User: My target is a protein containing a NO VEIN C-terminal domain, and this sequence may be just one domain of it: MGKASRDKGARRERQIVGLHLEAGVHAERVPLSGAMQFRNTASTDVDVYARGRAEAPFVCEVKARVNGKGFKTLEAWLGNADALFLIRDRQQPLVVLPWERWKEIISPK
The starting design is a 71-residue minibinder: SLEELLEEIKKVYDEVAKKIAEKEDKNMGEVLDMAGANFQEAVEEAESEEELEEIFEEYLEILKAILERLQ

Predicted starting complex, target first:
């Protein structure tokens, strides 16, 4: 009941923030206010301070799909690997990591 | 119940805050502060007791993880 009604974007952003806080990394939701109009990537959802508070954060987008459409293909390709690289002509590669591999990379020592 | 969750939250929070102060760990202090702010926003937006219970459980898990990191 209440769980099904919580598929609002804010809840998913708080979930991602919480996972980072659990790992000991500061993260916070980014408001979609006028400050976003300055940045060409204005659709950002969460800032993750993986390099410490003195450094620029990783500017992160959060996508949640109730049915997981498209995610299953990525999951199948990734399999048991630590990383999946997506390459196409004339584009920088994308990298997809399982959460646990990301957590290991960003967690403080 | 919410009451039992709240009591455990208070207990673990006090332990975390004490450890942060003892270690003078500014970074984990900021993490703890954001966990609290994140929790408060979630509580304010909750629409049912079931949602509140989930929010309390998630916050407690975060506090326990922070405490474990401080060991």
């Amino acid at each position: 009941m209440g769980k099904a009604s919580r598929d609002k974007g804010a809840r998913r952003e708080r979930q991602i923030v919480g996972l980072h806080l659990e790992a000991g990394v500061h993260a916070e939701r980014v408001p979609l206010s006028g400050a976003m109009q300055f940045r060409n990537t204005a659709s950002t959802d969460v800032d993750v301070y993986a390099r410490g508070r003195a450094e620029a954060p990783f500017v992160c987008e959060v996508k949640a799909r109730v049915n997981g459409k498209g995610f299953k293909t990525l999951e199948a390709w990734l399999g048991n690997a630590d990383a999946l690289f997506l390459i196409r002509d004339r584009q920088q590669p994308l990298v997809v990591l399982p959460w646990e591999r990301w957590k290991e990379i960003i967690s403080p020592k | 119940s919410l009451e039992e969750l709240l009591e455990e939250i208070k207990k673990v929070y006090d332990e975390v805050a004490k450890k942060i102060a003892e270690k003078e760990d500014k970074n984990m202090g900021e993490v703890l502060d954001m966990a609290g702010a994140n929790f408060q926003e979630a509580v304010e937006e909750a629409e049912s007791e079931e949602e509140l219970e989930e929010i309390f459980e998630e916050y407690l898990e975060i506090l326990k993880a922070i405490l474990e990191r401080l060991q």
Where does it sit?

Advisor: Its second and third helices lie against a target helix bearing R11, R14, L21 and E22, and reach the adjoining G24–H26 loop, R29 and R53. All structures and outcomes here are computed, with no experiment behind them.

User: What does N27D/E30D/A42S do?

Advisor: Binder N27 has no steady contact, E30 forms a salt bridge with target R53, and A42 rests against target R14. The mutant is predicted to bind better and becomes the incumbent. D30 keeps the bridge, D27 grazes R53, and S42 hydrogen-bonds to R14. Acids and a hydroxyl plausibly suit these arginines, but no single mutation can be credited.

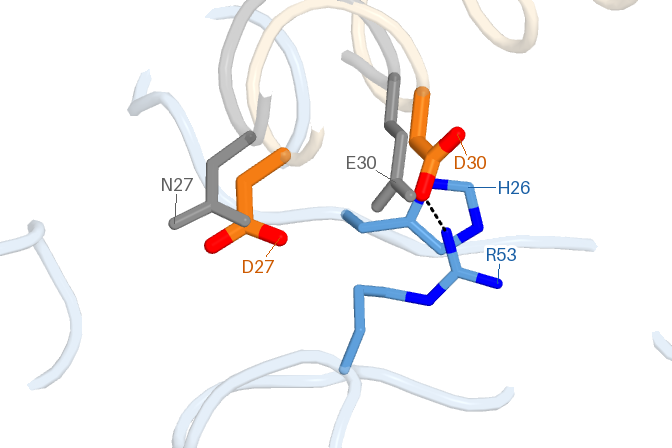
E30D and N27D near target H26 and R53, with old side chains gray, new ones orange and target residues blue. These views use one predicted model apiece and draw its polar contacts as dashes; some don't hold up in repeat predictions, and the text doesn't count them.

User: And I66Y?

Advisor: Binder I66 only brushes target L21. Predicted affinity is far lower, and the mutant has no reliable placement. There may be too little room for a tyrosine ring.

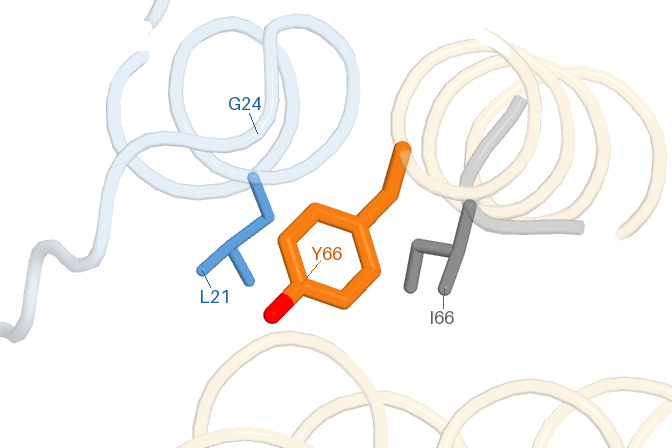
I66Y overlaid on the earlier pose, with target L21 and G24.

User: How about M28W?

Advisor: Binder M28 makes glancing contact with target G24. Tryptophan is predicted to destabilize the complex greatly. Yet it lies against G24, while binder E58 gains a hydrogen bond to target Q15 and binder R69 leans on target A23. These contacts don't explain the loss.

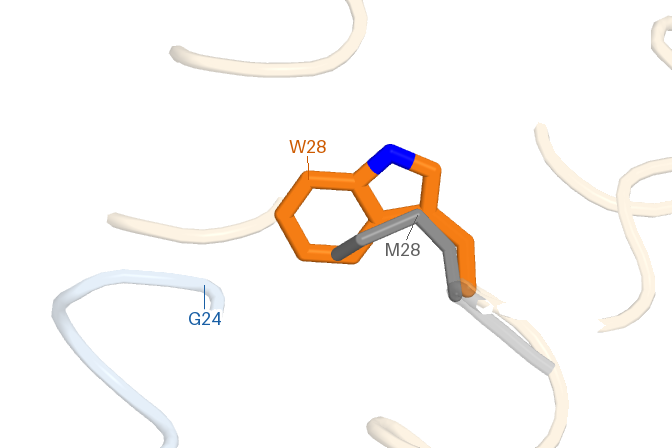
M28W beside target G24.

User: What about K11E/M34N/E51D?

Advisor: Binder K11 has no steady partner, M34 nestles against target L21, H26 and E28, and E51 skims target R11. This mutant ranks far lower, with no dependable pose. Losing methionine's nonpolar packing is a plausible cause, though the mutations are confounded.

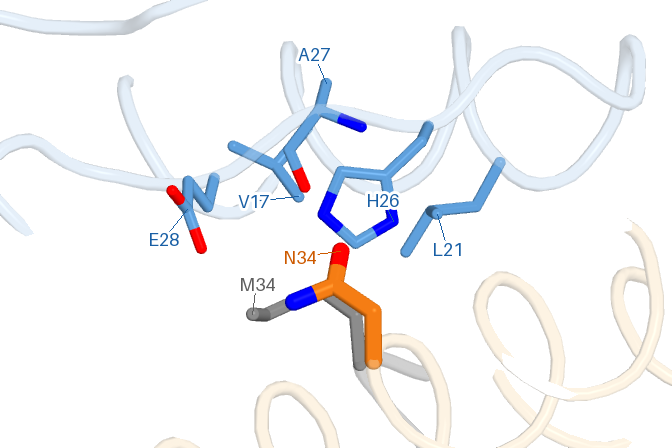
M34N with target L21, H26 and E28.

User: And E51D alone?

Advisor: This shortens the binder acid that skims target R11. Predicted affinity is essentially unchanged, so the incumbent stays. Aspartate keeps the charge and the faint contact, which points to K11E, M34N or the combination as the previous mutant's problem.

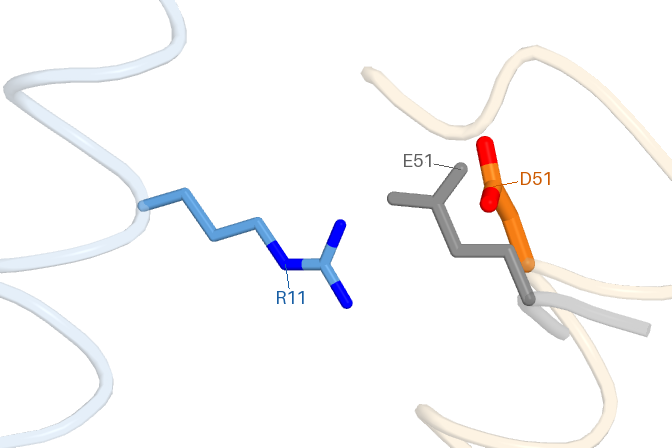
E51D near target R11.

User: What happens with V31T/A35Y/S42Q?

Advisor: Binder V31 sits against target L21 and H26, A35 grazes L21, and S42 hydrogen-bonds to target R14. The mutant is predicted to bind far worse, and its position is uncertain. Tyrosine may crowd a spot that fits alanine, but the other mutations could contribute.

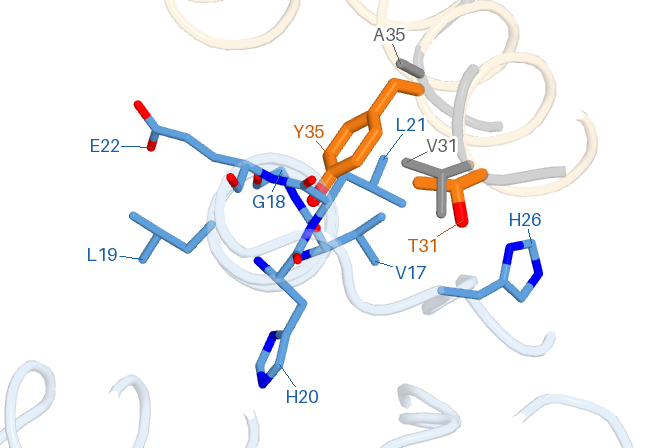
V31T and A35Y overlaid on the earlier pose, with target V17, L21 and H26.

User: And A35P/S42E/E45H?

Advisor: Besides binder A35 and S42, this replaces E45, which pairs with target R14 but lies near the like-charged target D7. The mutant ranks much lower and finds no convincing pose. Proline could disrupt the second helix, and histidine probably gives up the salt bridge; neither effect is isolated.

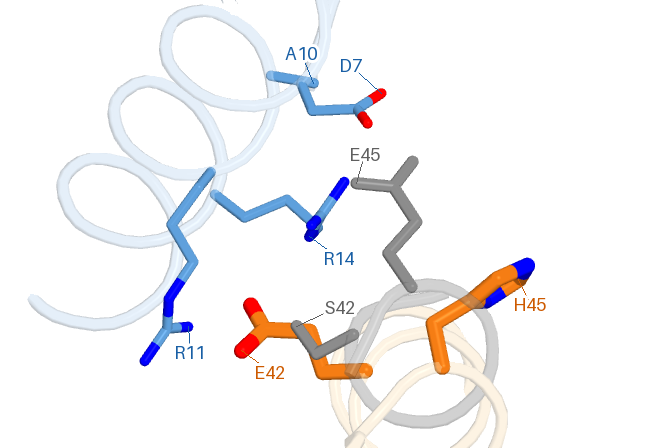
S42E and E45H overlaid on the earlier pose, with target D7, R11 and R14.

User: What does M28Q do?

Advisor: It replaces the binder methionine that brushes target G24. Glutamine is predicted to stabilize the complex, making this the incumbent. Q28 hydrogen-bonds to the G24 backbone, and binder R69 shifts its backbone bonding from target A23 to L21 and E22. Glycine leaves its backbone accessible, which may favor a slender polar partner.

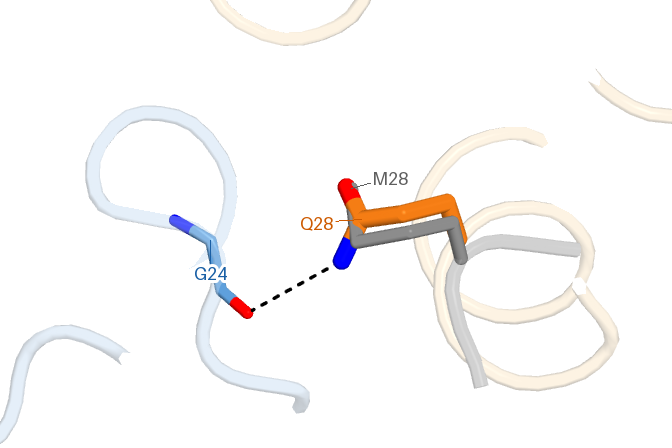
M28Q beside target G24.

User: How about M34D?

Advisor: Binder M34 lies against target L21, H26 and E28. With aspartate, predicted affinity is far lower and no trustworthy pose emerges. A short acid probably loses the packing and may repel E28. The M34N-containing mutant is consistent with a need for a long nonpolar side chain.

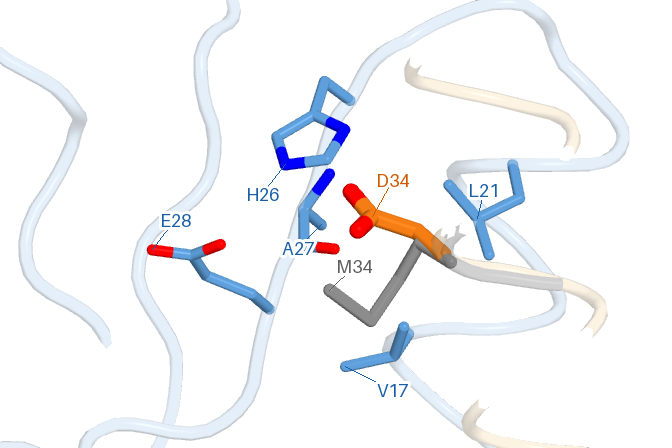
M34D overlaid on the earlier pose, with target L21, H26 and E28.

User: And E41K/E51I/A65P?

Advisor: In the incumbent, binder E41 and E51 form salt bridges with target R29 and R11 respectively, and A65 touches target E22. The combination is predicted to destabilize the complex severely, leaving no clear pose. Charge reversal, a lost acid and a proline in the third helix could each be responsible.

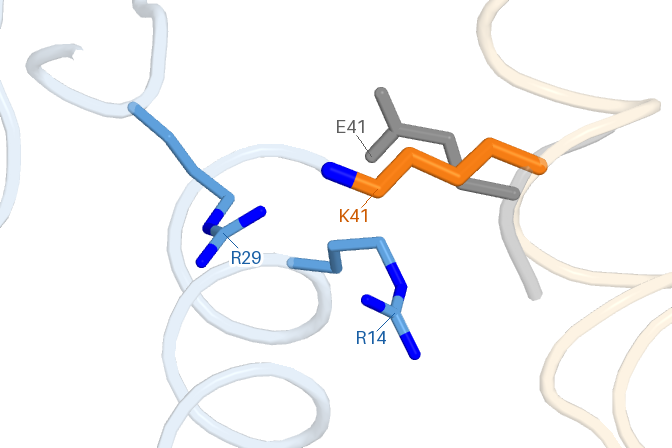
E41K overlaid on the earlier pose, with target R14 and R29.

User: What about R69F?

Advisor: Binder R69 hydrogen-bonds to the backbone of target L21 and E22 and rests on G24. Phenylalanine ranks far lower, without a reliable placement. Its ring cannot donate hydrogen bonds, so it probably removes an anchor at the end of the target helix.

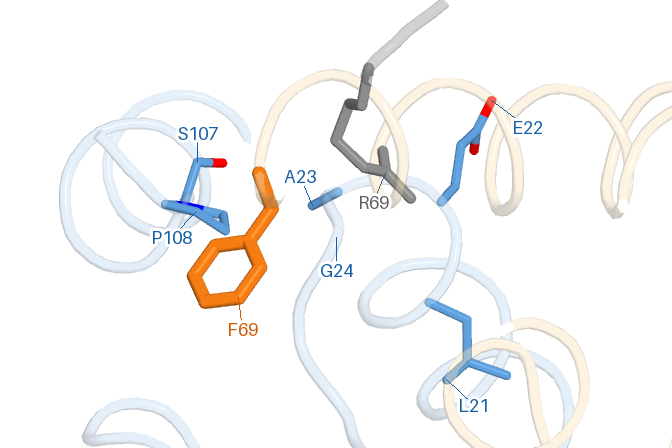
R69F overlaid on the earlier pose, with target L21, E22 and G24.

User: And V31L?

Advisor: Binder V31 contacts target L21 and H26. Predicted affinity is higher with leucine, which joins the incumbent. L31 also reaches target G24. Binder D27 gains a backbone hydrogen bond to H26, D30 settles against H26, and M34 meets target A27, although Q28 loses its bond to G24. The longer side chain seems to fit the loop more closely.

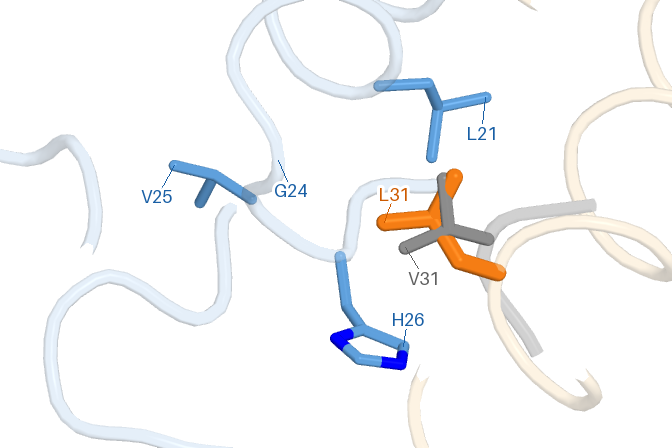
V31L with target L21, G24 and H26.

User: What does E47D do?

Advisor: Binder E47 sits in a loop near the like-charged target D7. The mutant ranks about level, and the incumbent stands. D47 has no steady target contact, suggesting that any repulsion there matters little.

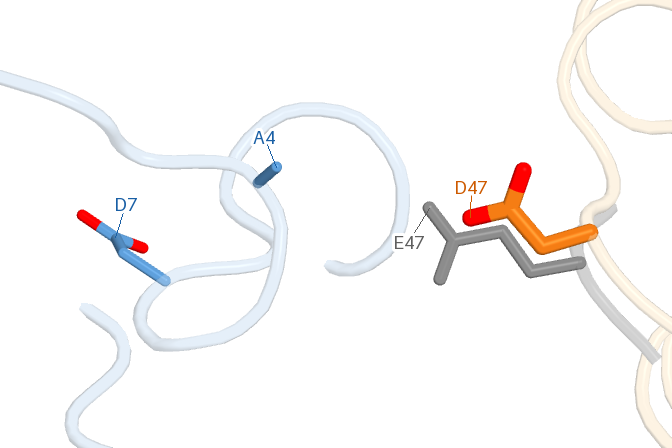
E47D near target A4 and D7.

User: How about N38R/E47F/A65D?

Advisor: Binder N38 hydrogen-bonds to the backbone of target R14 and fits against R14 and V17. E47 is near target D7, and A65 touches target E22. This mutant is predicted to bind much worse, with its placement unresolved. Arginine beside R14 and aspartate beside E22 could both repel, but their effects can't be separated.

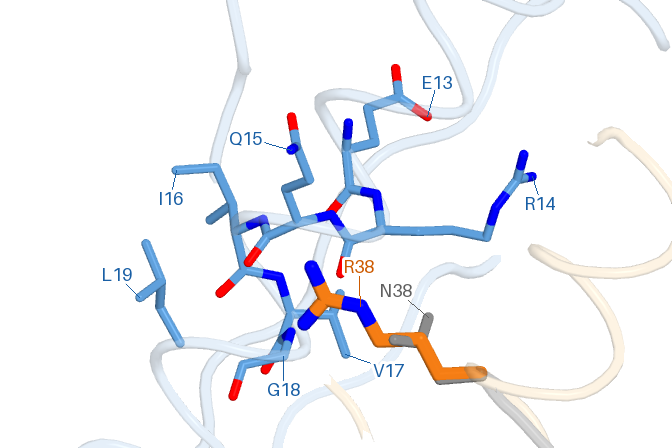
N38R overlaid on the earlier pose, with target R14, V17 and G18.

User: And N38S?

Advisor: This changes only the binder asparagine that meets target R14 and V17. The mutant ranks lower and is set aside. S38 hardly reaches R14, and binder D30 loses its packing on target H26. Serine is probably too short to keep the backbone hydrogen bond.

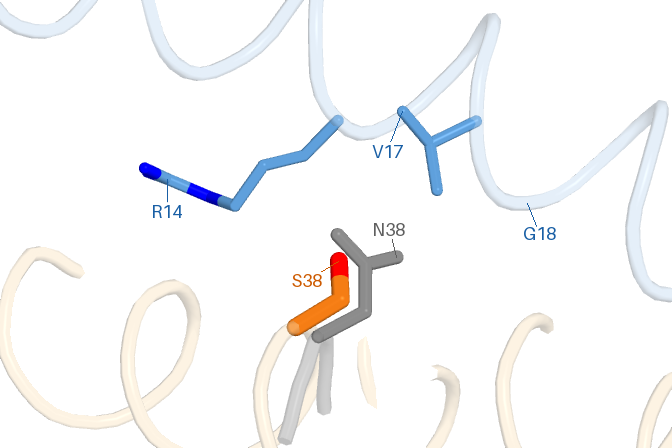
N38S with target R14, V17 and G18.

User: What about L31H?

Advisor: Binder L31 lies against target L21, G24 and H26. Histidine leaves predicted affinity about the same, so leucine stays. H31 keeps those contacts, adds target V25 and hydrogen-bonds to the H26 backbone, while binder E58 meets target Q15. However, the contacts that binder D27, D30 and M34 gained with leucine disappear, so the changes may cancel.

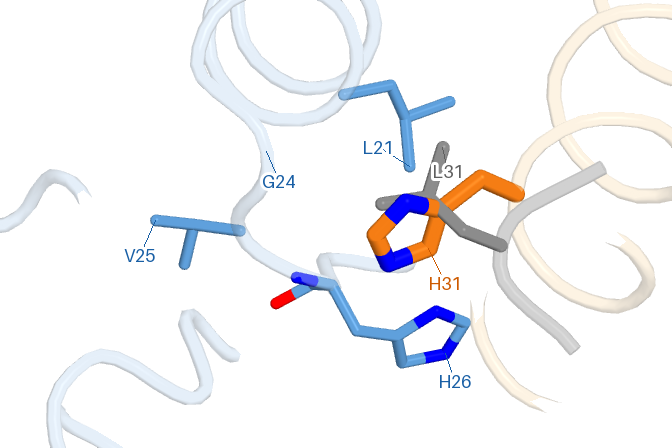
L31H with target L21, G24, V25 and H26.

User: Which design ranks highest, and what does this target want?

Advisor: N27D/M28Q/E30D/V31L/A42S is predicted to bind far better than the start, with a confidently modelled interface: SLEELLEEIKKVYDEVAKKIAEKEDKDQGDLLDMAGANFQESVEEAESEEELEEIFEEYLEILKAILERLQ

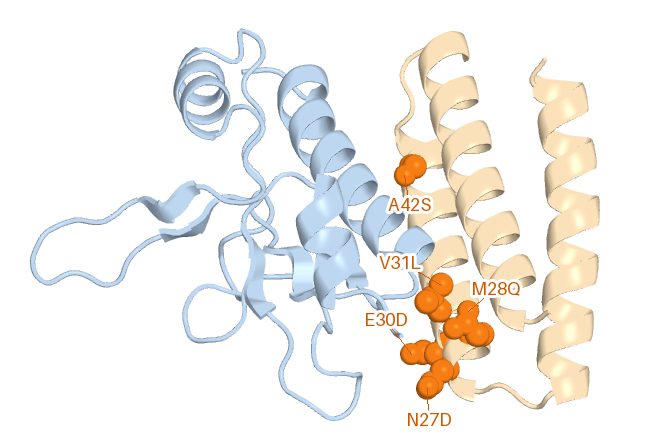
The final complex, with the target pale blue, the binder pale orange and side chains differing from the start as orange spheres.

The predictions favor close packing around target L21 and H26, with methionine at binder position 34 and leucine or histidine at 31. They also favor side chains that hydrogen-bond to the target's backbone, notably binder N38 and R69. Glutamine is preferred at binder position 28, although its own bond does not persist.

Around this center, binder acids meet target arginines: D30 pairs with R53, E41 with R14 and R29, E45 with R14, and E51, E54 and E58 with R11. Binder S42 adds a hydrogen bond to R14. The individual value of these contacts is not established.

The predictions disfavor the aromatic replacements tried at binder positions 28, 66 and 69, an acid at 34 and serine at 38. Helix prolines and charges that match a neighboring target residue also look risky, though that evidence comes largely from combined mutations.